A tryptophan in a loop of the target offers its broad indole ring to the framework of a nanobody. The target is an OB-fold domain-containing protein from Listeria, possibly just one domain of it. Every structure and binding effect described here is computed, and none is measured.

Target sequence: MNLFLDGGAFSLYEYIKGTVTDISPEYIVIETGHIGYQIITGNPFSFSSLEGKETKVYLYQHVREDNISLFGFQTSEERYLFKKIAWRVWNWTEKCIGDYCCG

Starting nanobody: QVQLVESGGGLVQAGGSLRLSCAASGSIDNIEYEGWYRQAPGKQRELVAAIIMGLMEIYADSVKGRFTLSRDNAKNTVYLQMNSLKPEDTAVYYCNVYIGRDYWGQGTQVTVSS

Structure prediction before any mutation:
Amino acid sequence: MNLFLDGGAFSLYEYIKGTVTDISPEYIVIETGHIGYQIITGNPFSFSSLEGKETKVYLYQHVREDNISLFGFQTSEERYLFKKIAWRVWNWTEKCIGDYCCG
Amino acid sequence: QVQLVESGGGLVQAGGSLRLSCAASGSIDNIEYEGWYRQAPGKQRELVAAIIMGLMEIYADSVKGRFTLSRDNAKNTVYLQMNSLKPEDTAVYYCNVYIGRDYWGQGTQVTVSS
């Protein structure tokens, strides 16, 4: 959601804190408040030592016409980098060369 | 050094489908984004679709629901499946990979006849 001009960026989900209850090749599940949240991450198996433990994961919500996805990052810095790269791709123009204009 | 080879373009009737391929080779560790741009005659090159850090797919509004990215990690190849093609999709399609700088393929022509 790019609503920066409406008093800053709104994100429904900043992070989730809960128990890692499942680890799959594409995602992990974190359970909090009796709800299991499916969270897409680049390295789900890095959470193997955290299964059954309380874990905090920073979230990026991506909304599509018929789907909502939660992307997870172990640090806010990783999420920030991801968001900047996504913005660069979306705003790329032919006049951007390397890191000069878009990065 | 990165080399990108596109293939799969051609002539197709409106409503048809094509699949573009982009094979990457060279120093391709740490890809930050990869995907496809296109350029119609007399227009600026524009985003079609990209995948961010191997995680999130981004699509231009004009192709959402019709185009799909996919990747074969064993072949280091990115595909763009283009369905329900329209004459407005006619352009040269360029593969793009970003690793500290943009790398581009030579382009493959897609022509959609009405």

Numbering runs sequentially along each chain, without an antibody scheme. The tryptophan is target Trp92, met by binder Tyr37, Arg45 and Trp104. Nearby, the binder's CDR loops cover the target's helical Phe82, Ile85, Arg88 and Val89, and CDR2 reaches strand residues Phe71 and Phe73.

All changes are in the binder. Each variant is built on and compared with the baseline, the best design so far, and its changes carry forward only if it replaces that baseline.

Q: Is predicted binding tighter, looser or the same with isoleucine 52 to valine and leucine 55 to histidine, both in CDR2?

A: About the same. Val52 keeps target Phe82 and Ile85 but loses Ala86 and Val89. Leu55 lies against target Thr41, Gly42, Phe71, Phe73 and Phe82, whereas the more polar His55 reaches only Gly42. The two changes could have opposing effects.

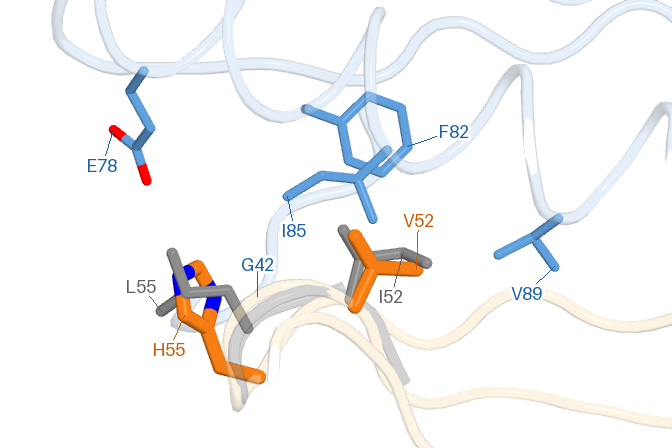
Isoleucine 52 to valine and leucine 55 to histidine near target Gly42, Phe82 and Ile85, with old side chains gray, new ones orange and target residues blue. Throughout, dashed lines are the polar contacts of just the one model drawn; the text counts only contacts that most of the models share.

Q: What is the computed verdict on glutamate 32 to histidine in CDR1 with isoleucine 52 to tyrosine in CDR2?

A: Strongly detrimental. In the baseline, Glu32 touches target Ile85 and Ile52 sits against the helix from Phe82 to Val89. The variant cannot be placed reliably, so its contacts are unknown. Tyrosine may be too bulky here, but the histidine could share the blame.

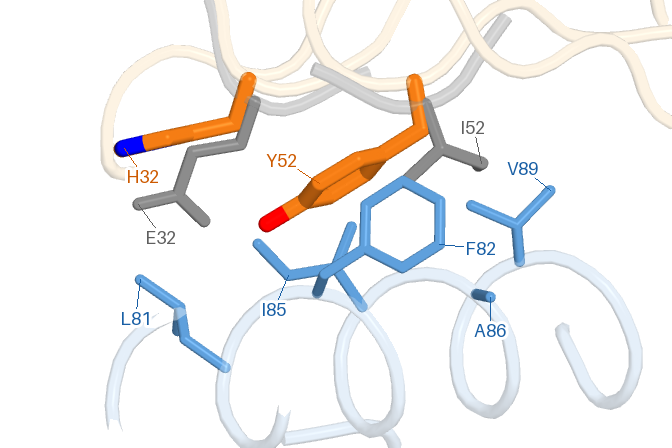
Isoleucine 52 to tyrosine and glutamate 32 to histidine, laid onto the baseline pose beside target Phe82, Ile85 and Val89.

Q: Does leucine 55 to methionine in CDR2 do anything to predicted binding?

A: Yes, it strengthens it, and this variant becomes the baseline. Met55 touches the same target residues as leucine: Thr41, Gly42, Phe71, Phe73 and Phe82. Its flexible, unbranched side chain may settle better among the aromatic rings, though the contacts alone do not show why.

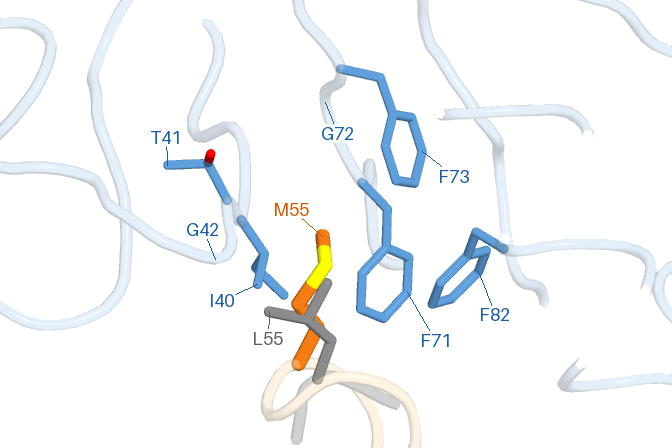
Leucine 55 to methionine among target Thr41, Gly42, Phe71, Phe73 and Phe82.

Q: What is the predicted effect of isoleucine 52 to valine alone?

A: Positive, and Val52 joins the baseline. It keeps target Phe82, Ile85 and Ala86 while giving up Val89. A slightly smaller hydrophobic group may let CDR2 sit more comfortably against the helix. This also hints that His55 masked a gain in the earlier pair.

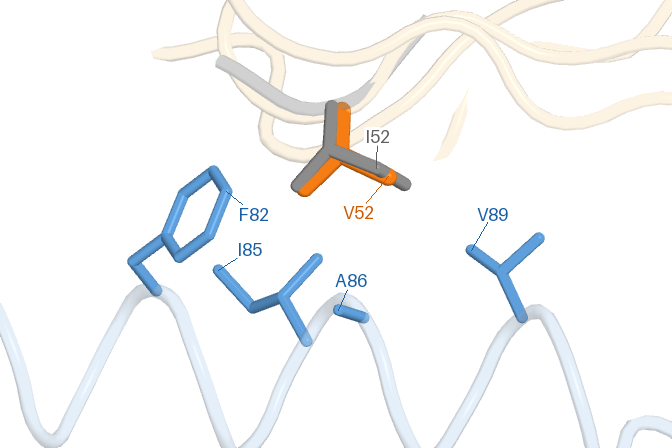
Isoleucine 52 to valine beside target Phe82, Ile85, Ala86 and Val89.

Q: Is modelled binding tighter, looser or the same with glutamate 32 to lysine in CDR1, plus glutamate 57 to isoleucine and isoleucine 58 to glutamate in CDR2?

A: Tighter, and all three carry forward. Lys32 still touches target Ile85 and adds a salt bridge to Asp99. Glu58 keeps target Trp90, leaves Val89 and pairs with Arg64. Position 57 has no stable contact before or after. Binder Tyr37 also gains a hydrogen bond to the backbone of target Val89. Better charge matching is plausible, but no single change can take the credit.

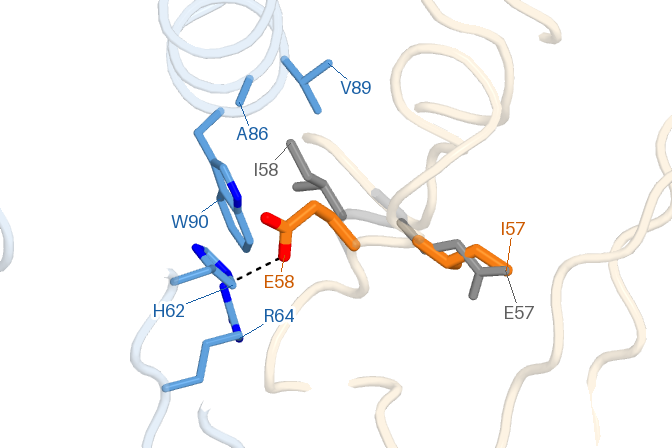
Isoleucine 58 to glutamate and glutamate 57 to isoleucine near target Arg64, Val89 and Trp90.

Q: What is the predicted verdict on glutamate 58 to aspartate in CDR2, with tyrosine 98 to phenylalanine and glycine 100 to proline in CDR3?

A: Detrimental. Asp58 keeps the salt bridge to target Arg64 and adds a hydrogen bond to Trp90. Phe98 stays against target Ile85, Arg88 and Asp99 but lacks tyrosine's hydrogen bonds to Gly98 and Asp99. Pro100 rests on target Asp99, which glycine only grazes. The missing hydroxyl or a stiffer loop could contribute, but the changes cannot be separated.

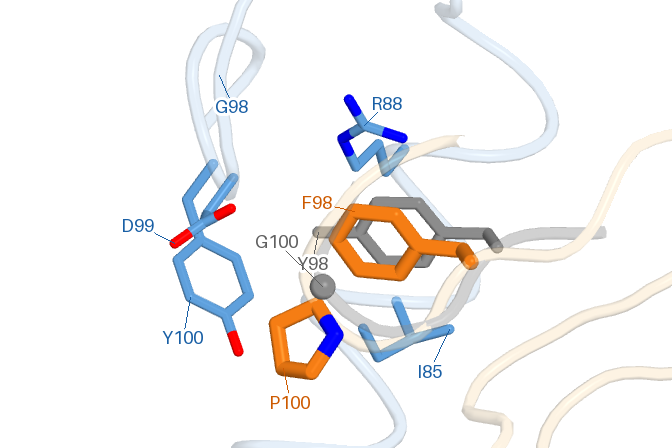
Tyrosine 98 to phenylalanine and glycine 100 to proline near target Arg88, Gly98 and Asp99.

Q: Does tyrosine 98 to tryptophan in CDR3 alter computed binding at all?

A: Yes, it weakens it. Trp98 retains target Ile85 and Arg88 but loses all contact with Gly98 and Asp99, including the hydrogen bonds. The larger ring probably fits poorly between the target's helix and this loop.

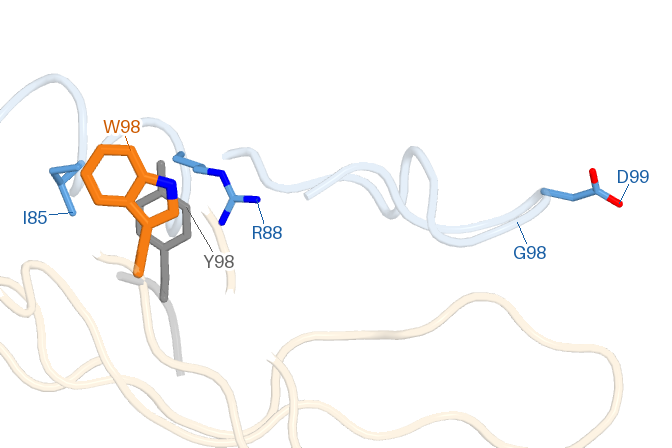
Tyrosine 98 to tryptophan beside target Ile85, Arg88, Gly98 and Asp99.

Q: How does lysine 32 to leucine in CDR1 affect predicted binding?

A: Neutral. Leu32 keeps the contact with target Ile85 but cannot form the salt bridge to Asp99. That charge pair therefore seems dispensable, or leucine's hydrophobic contact makes up for it.

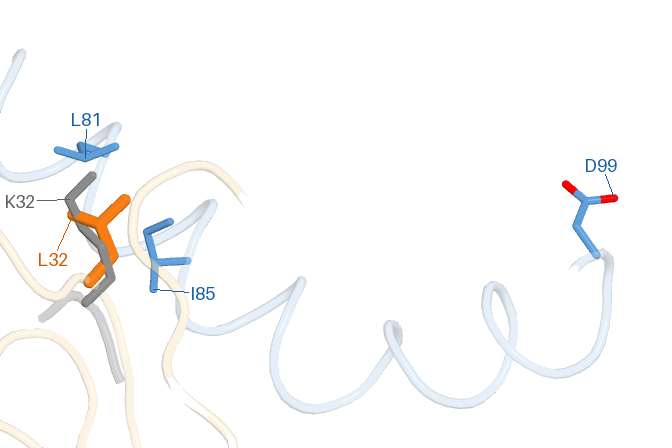
Lysine 32 to leucine near target Leu81, Ile85 and Asp99.

Q: With glycine 100 to tryptophan in CDR3, is binding expected to be tighter, looser or the same?

A: About the same. Glycine only brushes target Gly98 and Asp99, and tryptophan only brushes Gly98. The added bulk apparently finds no surface to cover.

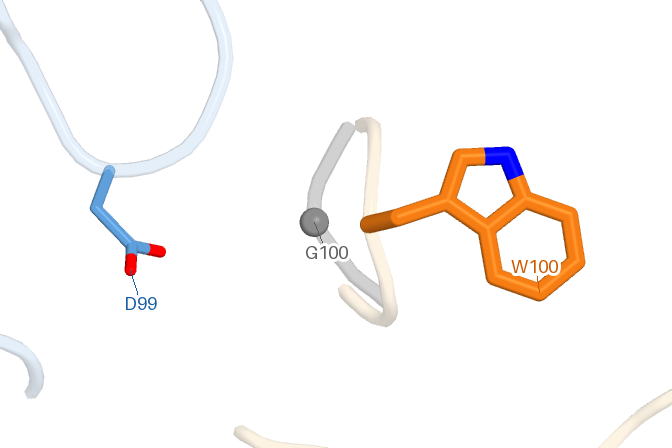
Glycine 100 to tryptophan near target Asp99.

Q: What is the modelled verdict on aspartate 102 to glutamate in CDR3?

A: Neutral. Glu102 preserves the salt bridge to target Arg88 and the hydrogen bond to Trp92, and adds some packing against that ring. Either length of acidic side chain seems able to reach these partners.

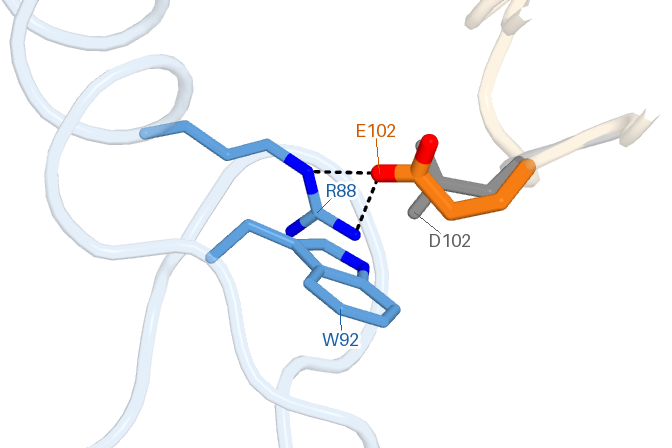
Aspartate 102 to glutamate with target Arg88 and Trp92.

Q: Do tyrosine 33 to glutamine in CDR1 and aspartate 102 to asparagine in CDR3 shift predicted binding?

A: Not really. Tyr33 lies against target Ile85, Arg88 and Val89 and hydrogen-bonds to Arg88, while Gln33 keeps only Val89. Uncharged Asn102 gives up target Arg88 and Trp92 and instead hydrogen-bonds to Asp99 and the Cys96 backbone. The new bonds may offset the losses.

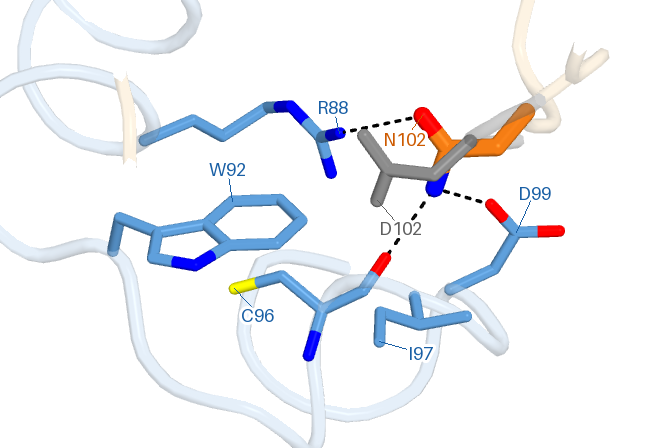
Aspartate 102 to asparagine near target Arg88, Trp92, Cys96 and Asp99.

Q: What is the computed effect of aspartate 29 to serine and tyrosine 33 to serine, both in CDR1?

A: Positive, and both enter the baseline. Position 29 has no lasting target contact either way. Ser33 merely skims target Ile85 and Val89, giving up tyrosine's packing and its bond to Arg88. Meanwhile binder Val52 regains target Val89, and binder Met53 reaches Leu81. Removing the ring may let CDR2 settle, though losing the charge at 29 could also matter.

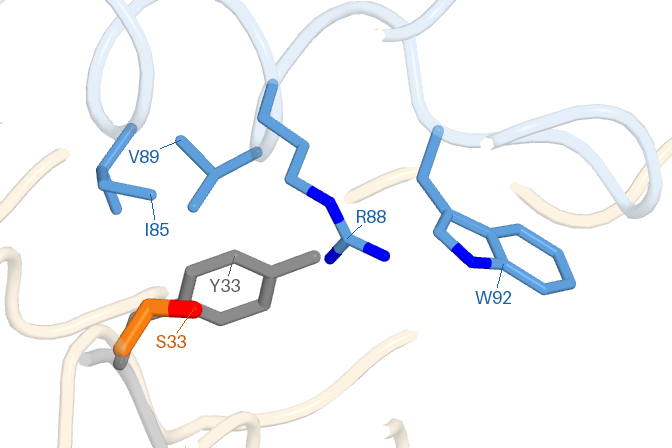
Tyrosine 33 to serine beside target Ile85, Arg88 and Val89.

Q: Does tyrosine 98 to leucine in CDR3 leave predicted binding tighter, looser or the same?

A: About the same. Leu98 rests against target Arg88 and Asp99, without tyrosine's hydrogen bonds or its contacts with Ile85 and Gly98. Those bonds are apparently not essential in this baseline. Unlike tryptophan, leucine still reaches target Asp99, which may matter more.

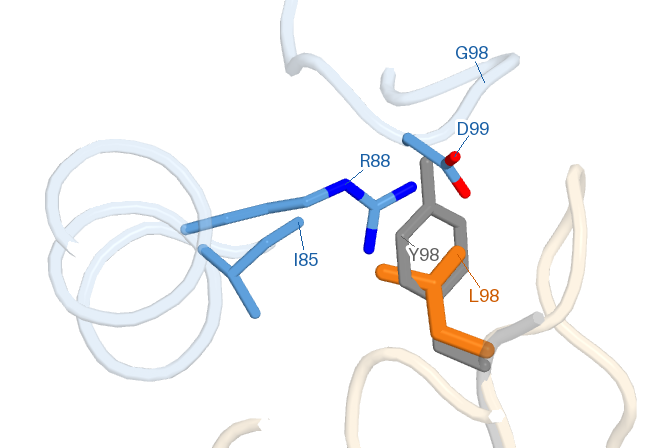
Tyrosine 98 to leucine near target Ile85, Arg88, Gly98 and Asp99.

Q: What is the computed verdict on isoleucine 57 to valine in CDR2?

A: Neutral. In this baseline, Ile57 hydrogen-bonds to target Arg64 through its own backbone, and Val57 does likewise. Trimming a side chain that touches no target residue would be expected to matter little.

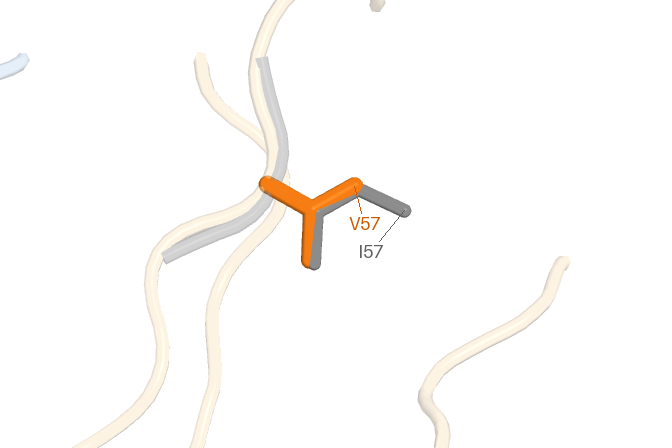
Isoleucine 57 to valine, with no target residue near enough to draw.

Q: Does tyrosine 98 to isoleucine in CDR3 do anything to modelled binding?

A: Yes, it weakens it. Of tyrosine's partners, Ile98 keeps only target Arg88. Binder Lys32 also loses its salt bridge to target Asp99, and binder Ala50 and Val52 lose target Val89. Isoleucine branches closer to the backbone than leucine does, so shape probably separates their outcomes.

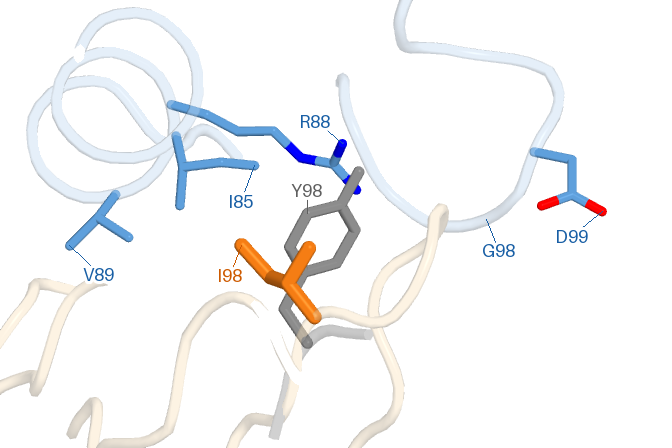
Tyrosine 98 to isoleucine near target Arg88, Val89 and Asp99.

Q: What is the predicted effect of tyrosine 59 to phenylalanine in CDR2?

A: Neutral. Both rings make only glancing contact with target Trp90, and the hydroxyl has no target partner to lose.

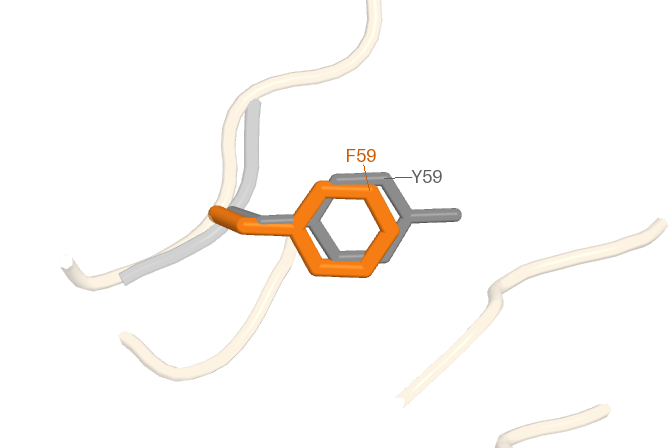
Tyrosine 59 to phenylalanine, with no target residue close enough to show.

Q: Is computed binding tighter, looser or the same after isoleucine 57 to tyrosine in CDR2?

A: About the same. The backbone hydrogen bond to target Arg64 disappears and Tyr57 finds no consistent contact, while binder Glu58 gains a hydrogen bond to target Trp90. Position 57 appears to tolerate a large ring without using it.

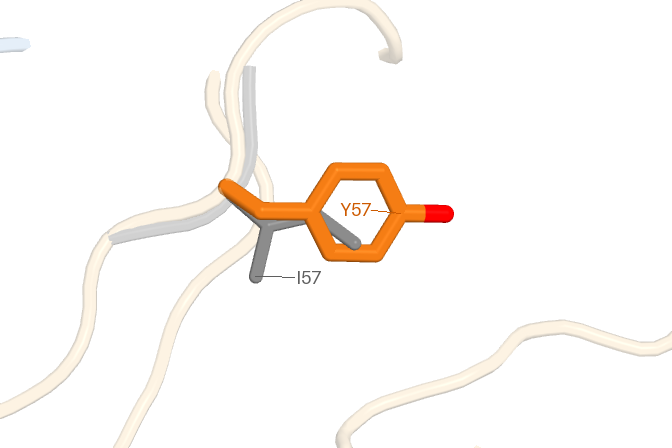
Isoleucine 57 to tyrosine, with no target residue within drawing range.

Q: What is the predicted verdict on serine 33 to glycine in CDR1, isoleucine 57 to aspartate in CDR2 and aspartate 102 to threonine in CDR3?

A: Strongly detrimental. Gly33 grazes only target Ile85, and Asp57 keeps the backbone bond to Arg64. Thr102 loses the salt bridge to target Arg88 and the hydrogen bond to Trp92, without the replacements asparagine finds. Binder Lys32 loses its salt bridge too, and binder Tyr98 loses its bonds to the target backbone. A loosened CDR3 is a plausible cause, but no change is isolated.

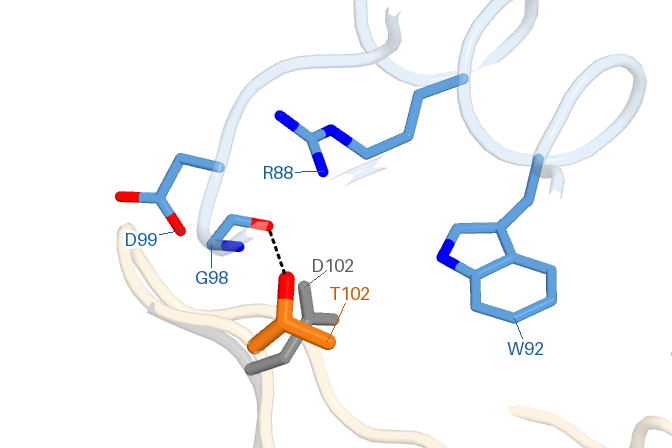
Aspartate 102 to threonine near target Arg88, Trp92, Gly98 and Asp99.

Q: Do methionine 55 to leucine in CDR2 and tyrosine 98 to lysine in CDR3 affect predicted binding?

A: Yes, they weaken it greatly. Leu55 keeps methionine's contacts but reverses an earlier gain. Lys98 touches target Ile85, loses Gly98 and Asp99, and brings a positive charge close to Arg88. Repulsion probably adds to the cost of the reversal.

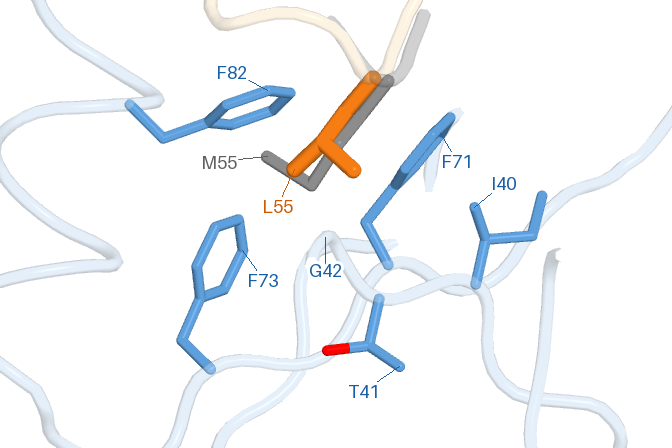
Methionine 55 to leucine among target Thr41, Gly42, Phe71, Phe73 and Phe82.

The best design overall is the baseline carrying Ser29, Lys32, Ser33, Val52, Met55, Ile57 and Glu58. Its predicted binding is far better than that of the start, and its interface is modelled with confidence.

Final nanobody: QVQLVESGGGLVQAGGSLRLSCAASGSISNIKSEGWYRQAPGKQRELVAAIVMGMMIEYADSVKGRFTLSRDNAKNTVYLQMNSLKPEDTAVYYCNVYIGRDYWGQGTQVTVSS

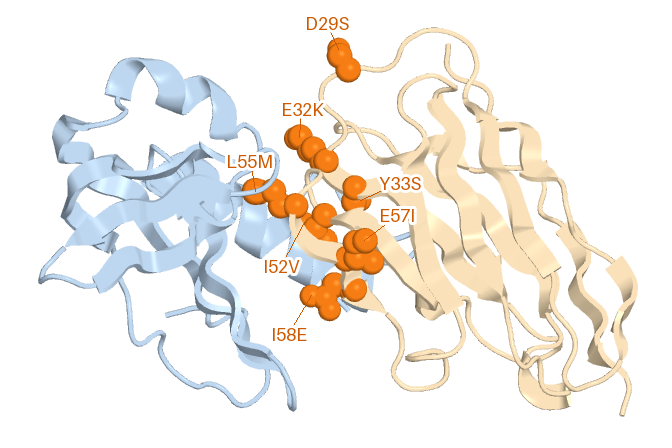
The final complex, with the target pale blue, the binder pale orange and side chains that differ from the start as orange spheres.

The predictions favor a closely fitted hydrophobic CDR2: methionine at binder 55 against target Phe71, Phe73 and Phe82, and compact valine at 52 against the helix. Binder Met53 and Met56 extend this surface, while framework Tyr37, Arg45 and Trp104 meet target Trp92, though none of these is varied.

Around that core, the favored design pairs binder Glu58 with target Arg64 and an acid at binder 102 with target Arg88, and has a small serine at 33. Binder 98 suits tyrosine or leucine, both of which reach target Arg88 and Asp99. Binder 32 accepts lysine or leucine against target Ile85, and positions 57, 59 and 100 tolerate the single changes tried.

The predictions argue against tryptophan or isoleucine at binder 98. Less certainly, because these come with other changes, they also argue against a positive charge there, a bulky ring at 52 and a residue at 102 that finds no polar partner.